Researcher: This site on pyrrolidone-carboxylate peptidase mixes greasy proline, valine and leucine side chains with charged groups and exposed loop backbone. How does an antibody Fv cover the nonpolar parts while giving the polar ones suitable partners?

The target sequence is: MRHTVKTILVTGFSPFPGAPVNPTEKLMRRLPKRLGRNRSGACFVFHVLPTTWAGRWQVTEKLRLEIRPDAIVHFGVDGTRRTLNIETRAVNRATRVRPDAEGHSPGRPELGSGQQRARSATLPGRALLRAAGTAGAPAALSTDAGTYLCNATLWDSLGSGIPSIFVHVPSLPRGRRDRRPPFHVIEDAAVRLLQETARRLR

The starting design is: VH: EVQLVQSGAEVKKPGASVKVSCKASGYTFTSRTMHWVRQAPGQGLEWMGRIEANSGQPNYAQKFQGRVTMTRDTSISTAYMELSRLRSDDTAVYYCARDILDYWGQGTLVTVSS VL: QSVLTQPPSVSEAPRQRVTISCSGSSSDIENYFFHWYQQLPGKAPKLLIYYNFIRAAGVSDRFSGSKSGTSASLAISGLQSEDEADYYCAAVEHRKFATVFGGGTKLTVL

Computed backbone of the complex, before any changes:
């Protein structure tokens, strides 16, 4: 029997010009209070990533090397979504038409130099989808994380060999007629999803 | 090795303009952003603006809007900063710096005196 | 525009530890990533720490950075006379693509 507690790295993203309020940044501040240390059988480590091409890689790589997590769950906002989307696939592409929060663009259209075109998530997306659903959150699996910072972040973490997945969350609702989930539903879903991740690492 | 080499010191009279160049080497110039930062004698660092080398799109600090123009020539990997209607309080060392200001030019002293 | 406040000067004895603070004036700063620069007399600034805690290449592990809320800190341990310099924090205002500098801190090693 192993005597070490499993460590799960959990990340969100900082605000950027198209999303001045990023619910995943708020998630990183709220989730430590909800998950409690050592009660789920895992140690959760929370960080906010910069919304930049170089910075998201530099910070994430540093965290992977220093923490040596057993799993990584990335959260990011996508204003085109109306549900939580559990991303099961990253592609070897980086858009050059949408600059990052510091105005930078990738130097090349590919994230990696090899022939690999896609990477599959290595945490169980369907199980995590079911867990999120127990909180009443509208959720779906997705194979299209786009070609911007979220896709790039998932691509890099999958390349490390550490079990990884990405969860897109919609922007928060604006007013009472907006049917997107309110923050507390997203937060509850994230708690359930992370508890299931911890359970699966045992 | 990343290098940013700036043009030489200049002495100007009030009302004139100055154009400082910054030649970059050792990286892909068009994938990065170039910033301009000045430092008056005995003072701190003051951000003036930046330019995206690929698109040529600049963003200026509000203080300099209307007086500063930032351009670049991608064929020679060179960024330029032009400051017009100079005053004595524009006397400073002017620096170019890349991206998150990870590499800096050597600085260009611009002296404005009547 | 956001303001970053640093103490104008700090001093400490050789081989000791000093901390330089950098505090934001608005709630927008709590979303920022801080970078730290060293400027030796007569020289251009040099990047020490970026994205709050990452040391730049070639920078001694005596230098470390951290952030808590709207405040950032640069710590220097094992102070040496060569550490006497001006130190600047910086952050990017993400809505404007604008860099904001702190006023700078002169470090004296007594």

Modeller: The structures here are computer models, and every effect on binding is a prediction drawn from them, not a measurement. H: and L: mark the antibody's heavy and light chains, each numbered sequentially, and unprefixed residues belong to the target. Each step is compared with the current lead, initially the starting design.

Researcher: What does H:D99→N + H:I100→L + L:Y51→I do?

Modeller: In CDR-H3, H:D99 lies against H104 and hydrogen-bonds to it, while H:I100 grazes E102. L:Y51, in CDR-L2, covers P50, G55 and V59 and hydrogen-bonds to T52. The combination is predicted to be very harmful, leaving no reliable binding pose. Losing the tyrosine's ring and hydroxyl could matter, but the three replacements cannot be separated.

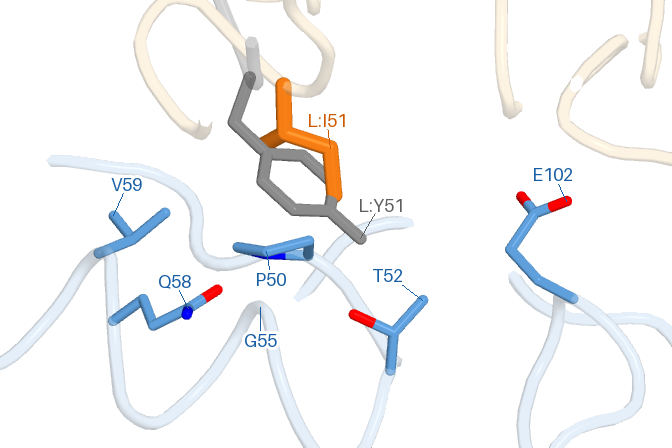
L:Y51→I near P50, T52, G55 and V59, with the old side chain gray, the new one orange and target residues blue. Each close-up shows one of several predicted models, with close polar atoms joined by dashes; the discussion ignores those that don't recur across predictions.

Researcher: And L:F53→V alone?

Modeller: This CDR-L2 phenylalanine rests against K62 on a target helix. The prediction is that valine is very harmful, and the complex has no dependable arrangement. A ring can lie along lysine's hydrocarbon stem, which valine is probably too short to reach.

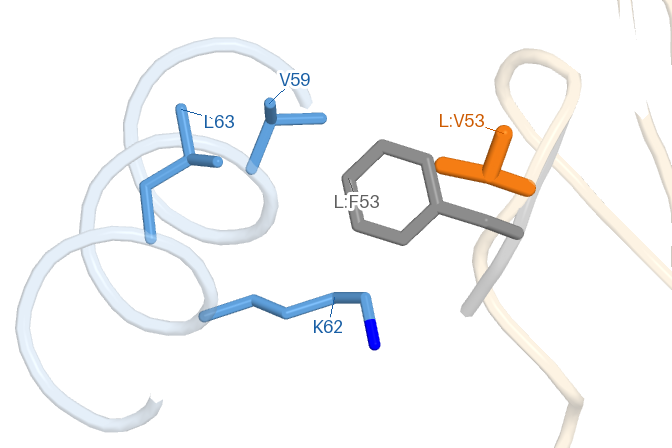
L:F53→V beside V59, K62 and L63.

Researcher: What about H:T33→L?

Modeller: H:T33, in CDR-H1, only brushes E102, G103 and H104. Leucine is predicted to be very harmful, with no convincing pose. Such light contacts do not explain that, though a larger side chain with no hydroxyl may fit poorly beside this polar loop.

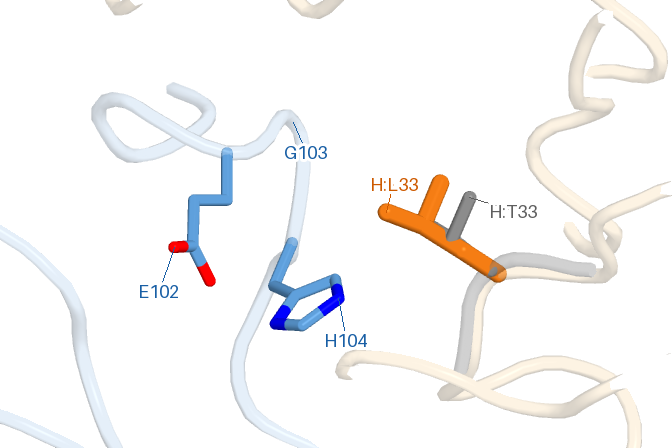
H:T33→L next to E102, G103 and H104.

Researcher: How does H:R50→W + H:E52→M + L:V92→Y fare?

Modeller: In CDR-H2, H:R50 hydrogen-bonds to the backbone of E102 and H:E52 touches G103. L:V92, in CDR-L3, skims E102. Together the replacements are predicted to be very harmful, and the Fv finds no clear placement. Trading charges for bulk may crowd the loop, although no single replacement can be blamed.

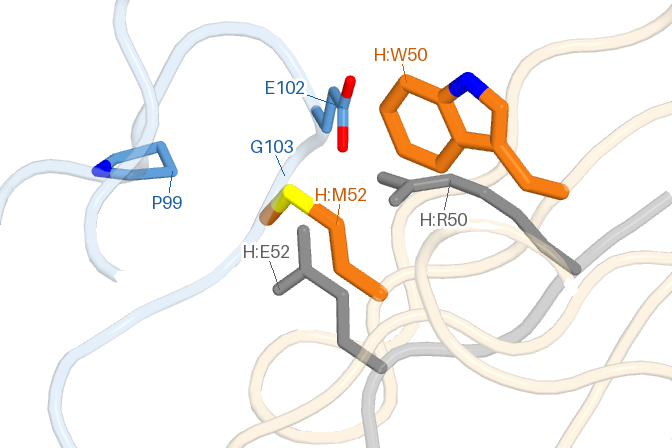
H:E52→M and H:R50→W near P99, E102 and G103.

Researcher: Suppose the step is L:F33→T.

Modeller: That CDR-L1 ring spans S14, V48, L49 and P50. Threonine is predicted to be harmful, making only faint contact with P50 and E102. Elsewhere, H:R50 gains contact and a hydrogen bond with G103, and L:H35 bonds to E102. However, the H:D99 bond to H104 disappears, as do the contacts of H:E52 with G103 and L:N31 with E25. The new bonds apparently cannot make up for uncovering a largely nonpolar patch.

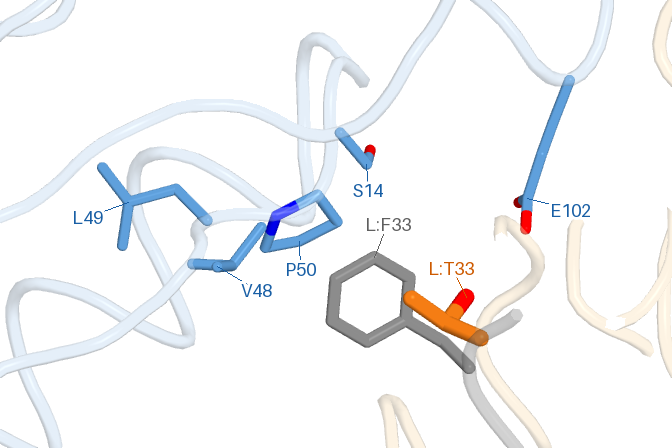
L:F33→T with S14, V48, L49, P50 and E102.

Researcher: What happens with L:Y51→T?

Modeller: The tyrosine covers P50, G55 and V59 and bonds to T52. Replacing it is predicted to be very harmful, and no trustworthy pose emerges. Threonine has a hydroxyl too, but presumably can neither carry it as far nor cover the same surface.

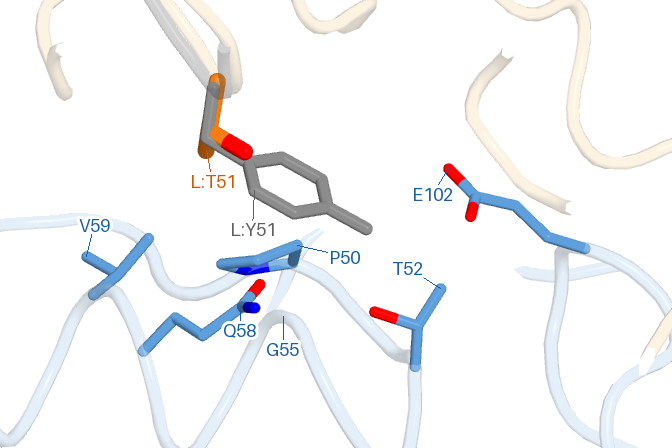
L:Y51→T, laid onto the earlier design's pose, near P50, T52, G55 and V59.

Researcher: And L:N31→S?

Modeller: The asparagine, in CDR-L1, leans against E25. Serine is predicted to be helpful, and this design becomes the current lead. L:S31 hydrogen-bonds to E25 and touches P15. Its short side chain seems to place a donor where the carboxylate can use it, turning simple contact into a specific bond.

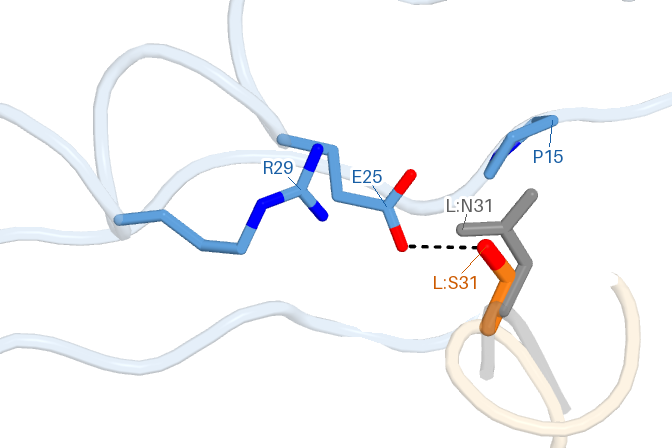
L:N31→S among P15, E25 and R29.

Researcher: What comes of H:S31→V + H:D99→F + L:Y51→E?

Modeller: H:S31, in CDR-H1, touches S105 and shares a backbone hydrogen bond with it. H:D99 bonds to H104, and L:Y51 still covers the patch around P50. The predicted effect is very harmful, with no credible complex. Glutamate would put a charge on nonpolar surface and phenylalanine might crowd H104, but neither is isolated here.

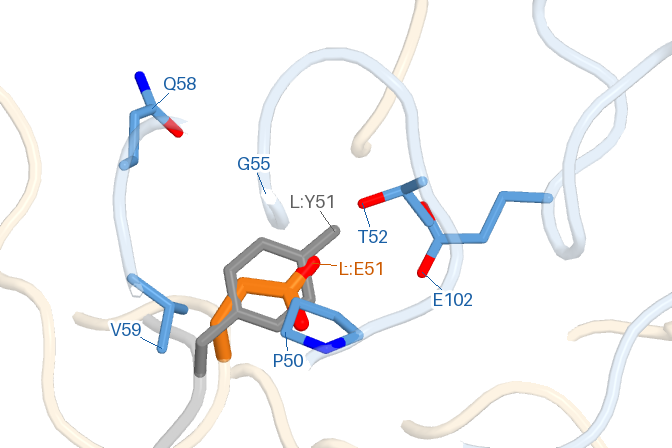
L:Y51→E near P50, T52, G55 and V59.

Researcher: How about H:D99→N + H:I100→D + L:Y51→R?

Modeller: These residues supply, respectively, the bond to H104, a glancing contact with E102, and the ring that bonds to T52. This set is predicted to be very harmful and yields no settled pose. The new aspartate could repel E102, although losing L:Y51 may be enough, given the result with threonine.

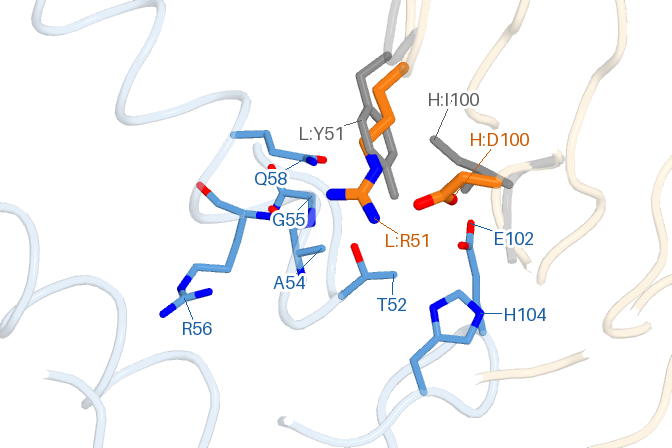
L:Y51→R and H:I100→D, laid onto the earlier design's pose, with T52, G55, Q58, E102 and H104.

Researcher: What does H:D99→G do by itself?

Modeller: It removes the side chain that touches and hydrogen-bonds to H104. The replacement is predicted to be helpful and joins L:N31→S in the current lead. Glycine hardly meets H104, but H:T33 gains a backbone hydrogen bond to that histidine and L:Y51 gains a bond to E102. The H:S31 backbone bond to S105 and the L:V92 contact with E102 are lost. Freeing space and removing a negative charge may let the target loop settle more favorably.

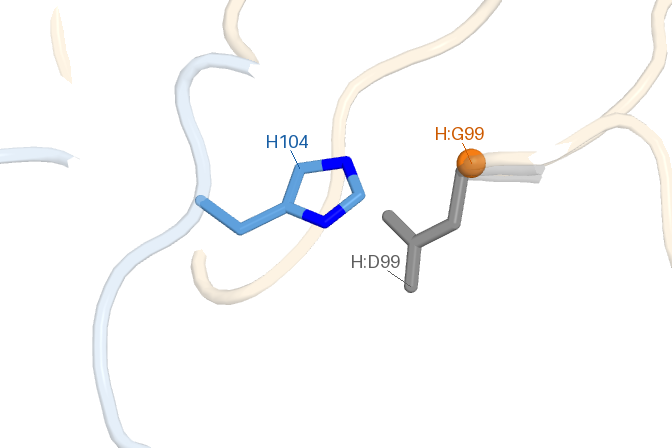
H:D99→G beside H104.

Researcher: And glycine in CDR-L2, with L:I54→G?

Modeller: The isoleucine sits against Q58, V59 and K62 on the helix. Here glycine is predicted to be very harmful. It keeps no lasting contact with the target, though H:S31 recovers its backbone bond to S105. The likely cost is lost nonpolar packing, perhaps along with a floppier binder loop.

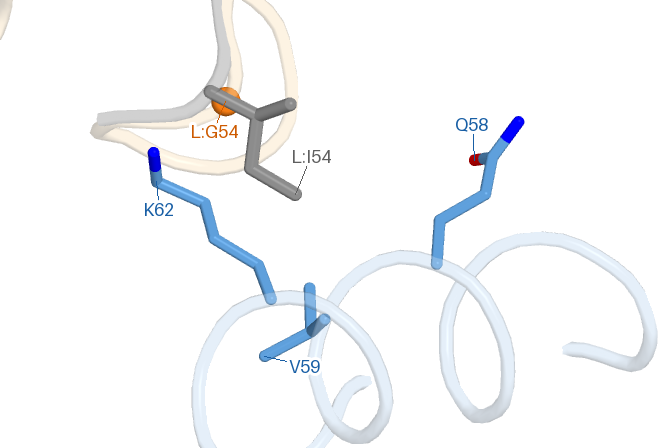
L:I54→G facing Q58, V59 and K62.

Researcher: What is the effect of H:T33→D?

Modeller: In the current lead, H:T33 nestles against H104 and hydrogen-bonds to it, including through backbone. Aspartate is predicted to be very harmful. It retains a bond to H104 but loses the packing and the backbone bond. H:R50 also lets go of E102 and H:E52 of G103, while L:F97 gains contact with G103. Taken with the leucine result, this suggests a snug position suited to a small, neutral, polar side chain.

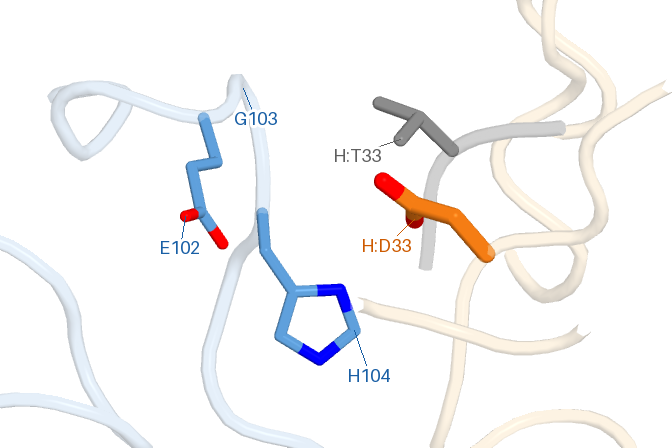
H:T33→D next to E102, G103 and H104.

Researcher: What about L:R95→A?

Modeller: This CDR-L3 arginine lies against P20. Alanine is predicted to be harmless, with no clear gain either, so the current lead keeps arginine. L:A95 just brushes P17, and the P20 contact appears dispensable.

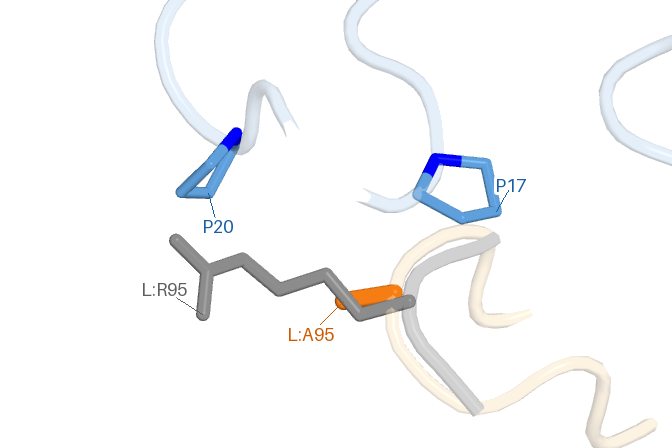
L:R95→A near P17 and P20.

Researcher: How does H:S31→K + L:I54→L + L:F97→Y turn out?

Modeller: H:S31 now only grazes H104 and S105. L:I54 meets Q58, V59 and K62, and L:F97, in CDR-L3, meets P17, A101 and E102. The trio is predicted to be helpful, and all three enter the current lead. L:L54 keeps the same helix contacts, and L:Y97 keeps P17 and A101 but not E102. H:K31 sits near the like-charged R96, and L:F33 loses V48. These contacts do not explain the gain, and no one replacement can take the credit.

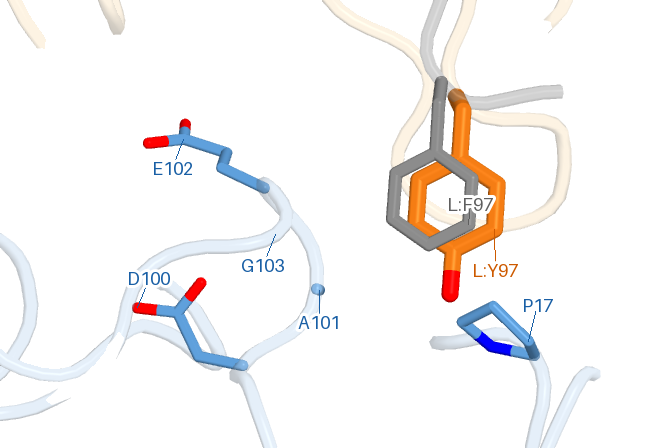
L:F97→Y with P17, A101, E102 and G103.

Researcher: And H:R32→H + L:E30→W + L:F33→D?

Modeller: H:R32, in CDR-H1, rests on H104. In CDR-L1, L:E30 forms a salt bridge with R29, and L:F33 covers S14, L49 and P50. The predictions mark this step as very harmful, with no well-defined pose. It removes a charge pair and puts a carboxylate against nonpolar surface, either of which could contribute.

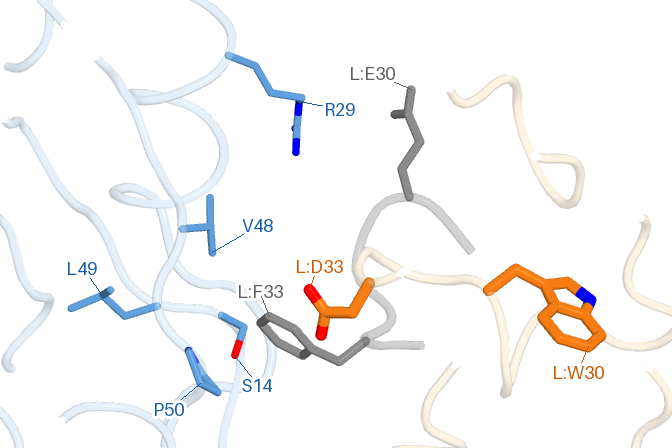
L:F33→D and L:E30→W near S14, R29, L49 and P50.

Researcher: What does L:Y51→F do?

Modeller: The tyrosine covers P50, G55 and V59 and now hydrogen-bonds to both T52 and E102. Removing its hydroxyl is predicted to be very harmful. Phenylalanine keeps the packing, and L:F33 regains V48, but both bonds vanish. With the threonine result, this suggests that the position needs a hydroxyl held at the reach of a ring.

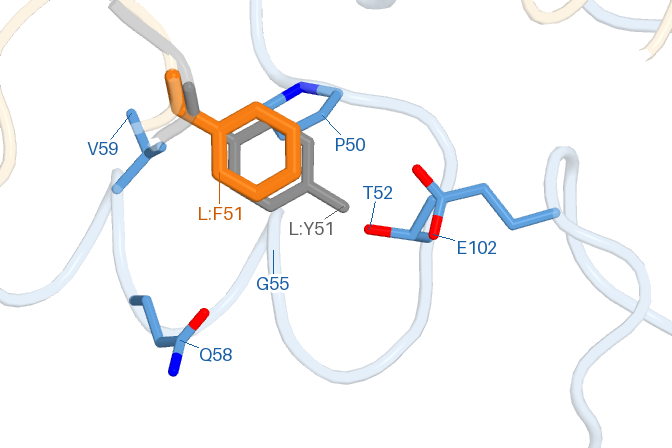
L:Y51→F near P50, T52, G55, V59 and E102.

Researcher: Which design comes out best overall?

Modeller: The one carrying H:S31→K + H:D99→G + L:N31→S + L:I54→L + L:F97→Y. It is predicted to bind far better than the starting design, and its interface is modelled with confidence.

Its sequence is: VH: EVQLVQSGAEVKKPGASVKVSCKASGYTFTKRTMHWVRQAPGQGLEWMGRIEANSGQPNYAQKFQGRVTMTRDTSISTAYMELSRLRSDDTAVYYCARGILDYWGQGTLVTVSS VL: QSVLTQPPSVSEAPRQRVTISCSGSSSDIESYFFHWYQQLPGKAPKLLIYYNFLRAAGVSDRFSGSKSGTSASLAISGLQSEDEADYYCAAVEHRKYATVFGGGTKLTVL

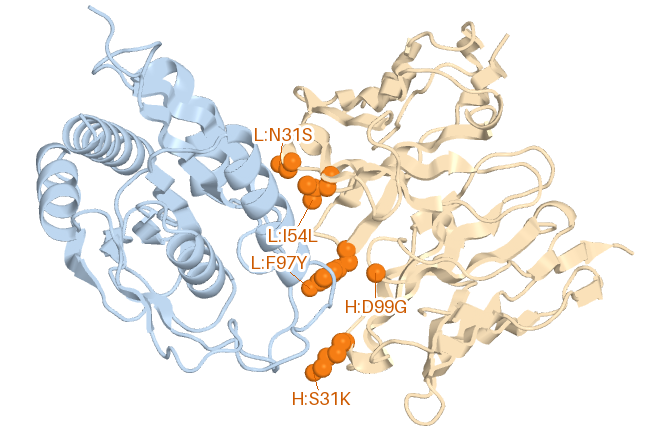
The whole final complex, with the target pale blue, the binder pale orange and side chains that differ from the start as orange spheres.

Researcher: So what does this target want from a binder?

Modeller: The predictions favor broad light-chain coverage of the nonpolar surface. That means an aromatic ring at L:33 over L49 and P50, another at L:53 against K62, and leucine or isoleucine at L:54 along the helix. They favor tyrosine at L:51, with its ring over P50 and V59 and its hydroxyl reaching T52 and E102. Nearby, serine at L:31 suits E25. The L:E30 salt bridge to R29 may also help, though it is never changed alone, while L:95 tolerates alanine.

Around the loop from E102 to H104, they favor small heavy-chain residues, with threonine at H:33 and glycine at H:99. The replacements to avoid are those that shrink the light chain's nonpolar side chains at these positions, remove the L:Y51 hydroxyl, or bring extra bulk or negative charge to H:33.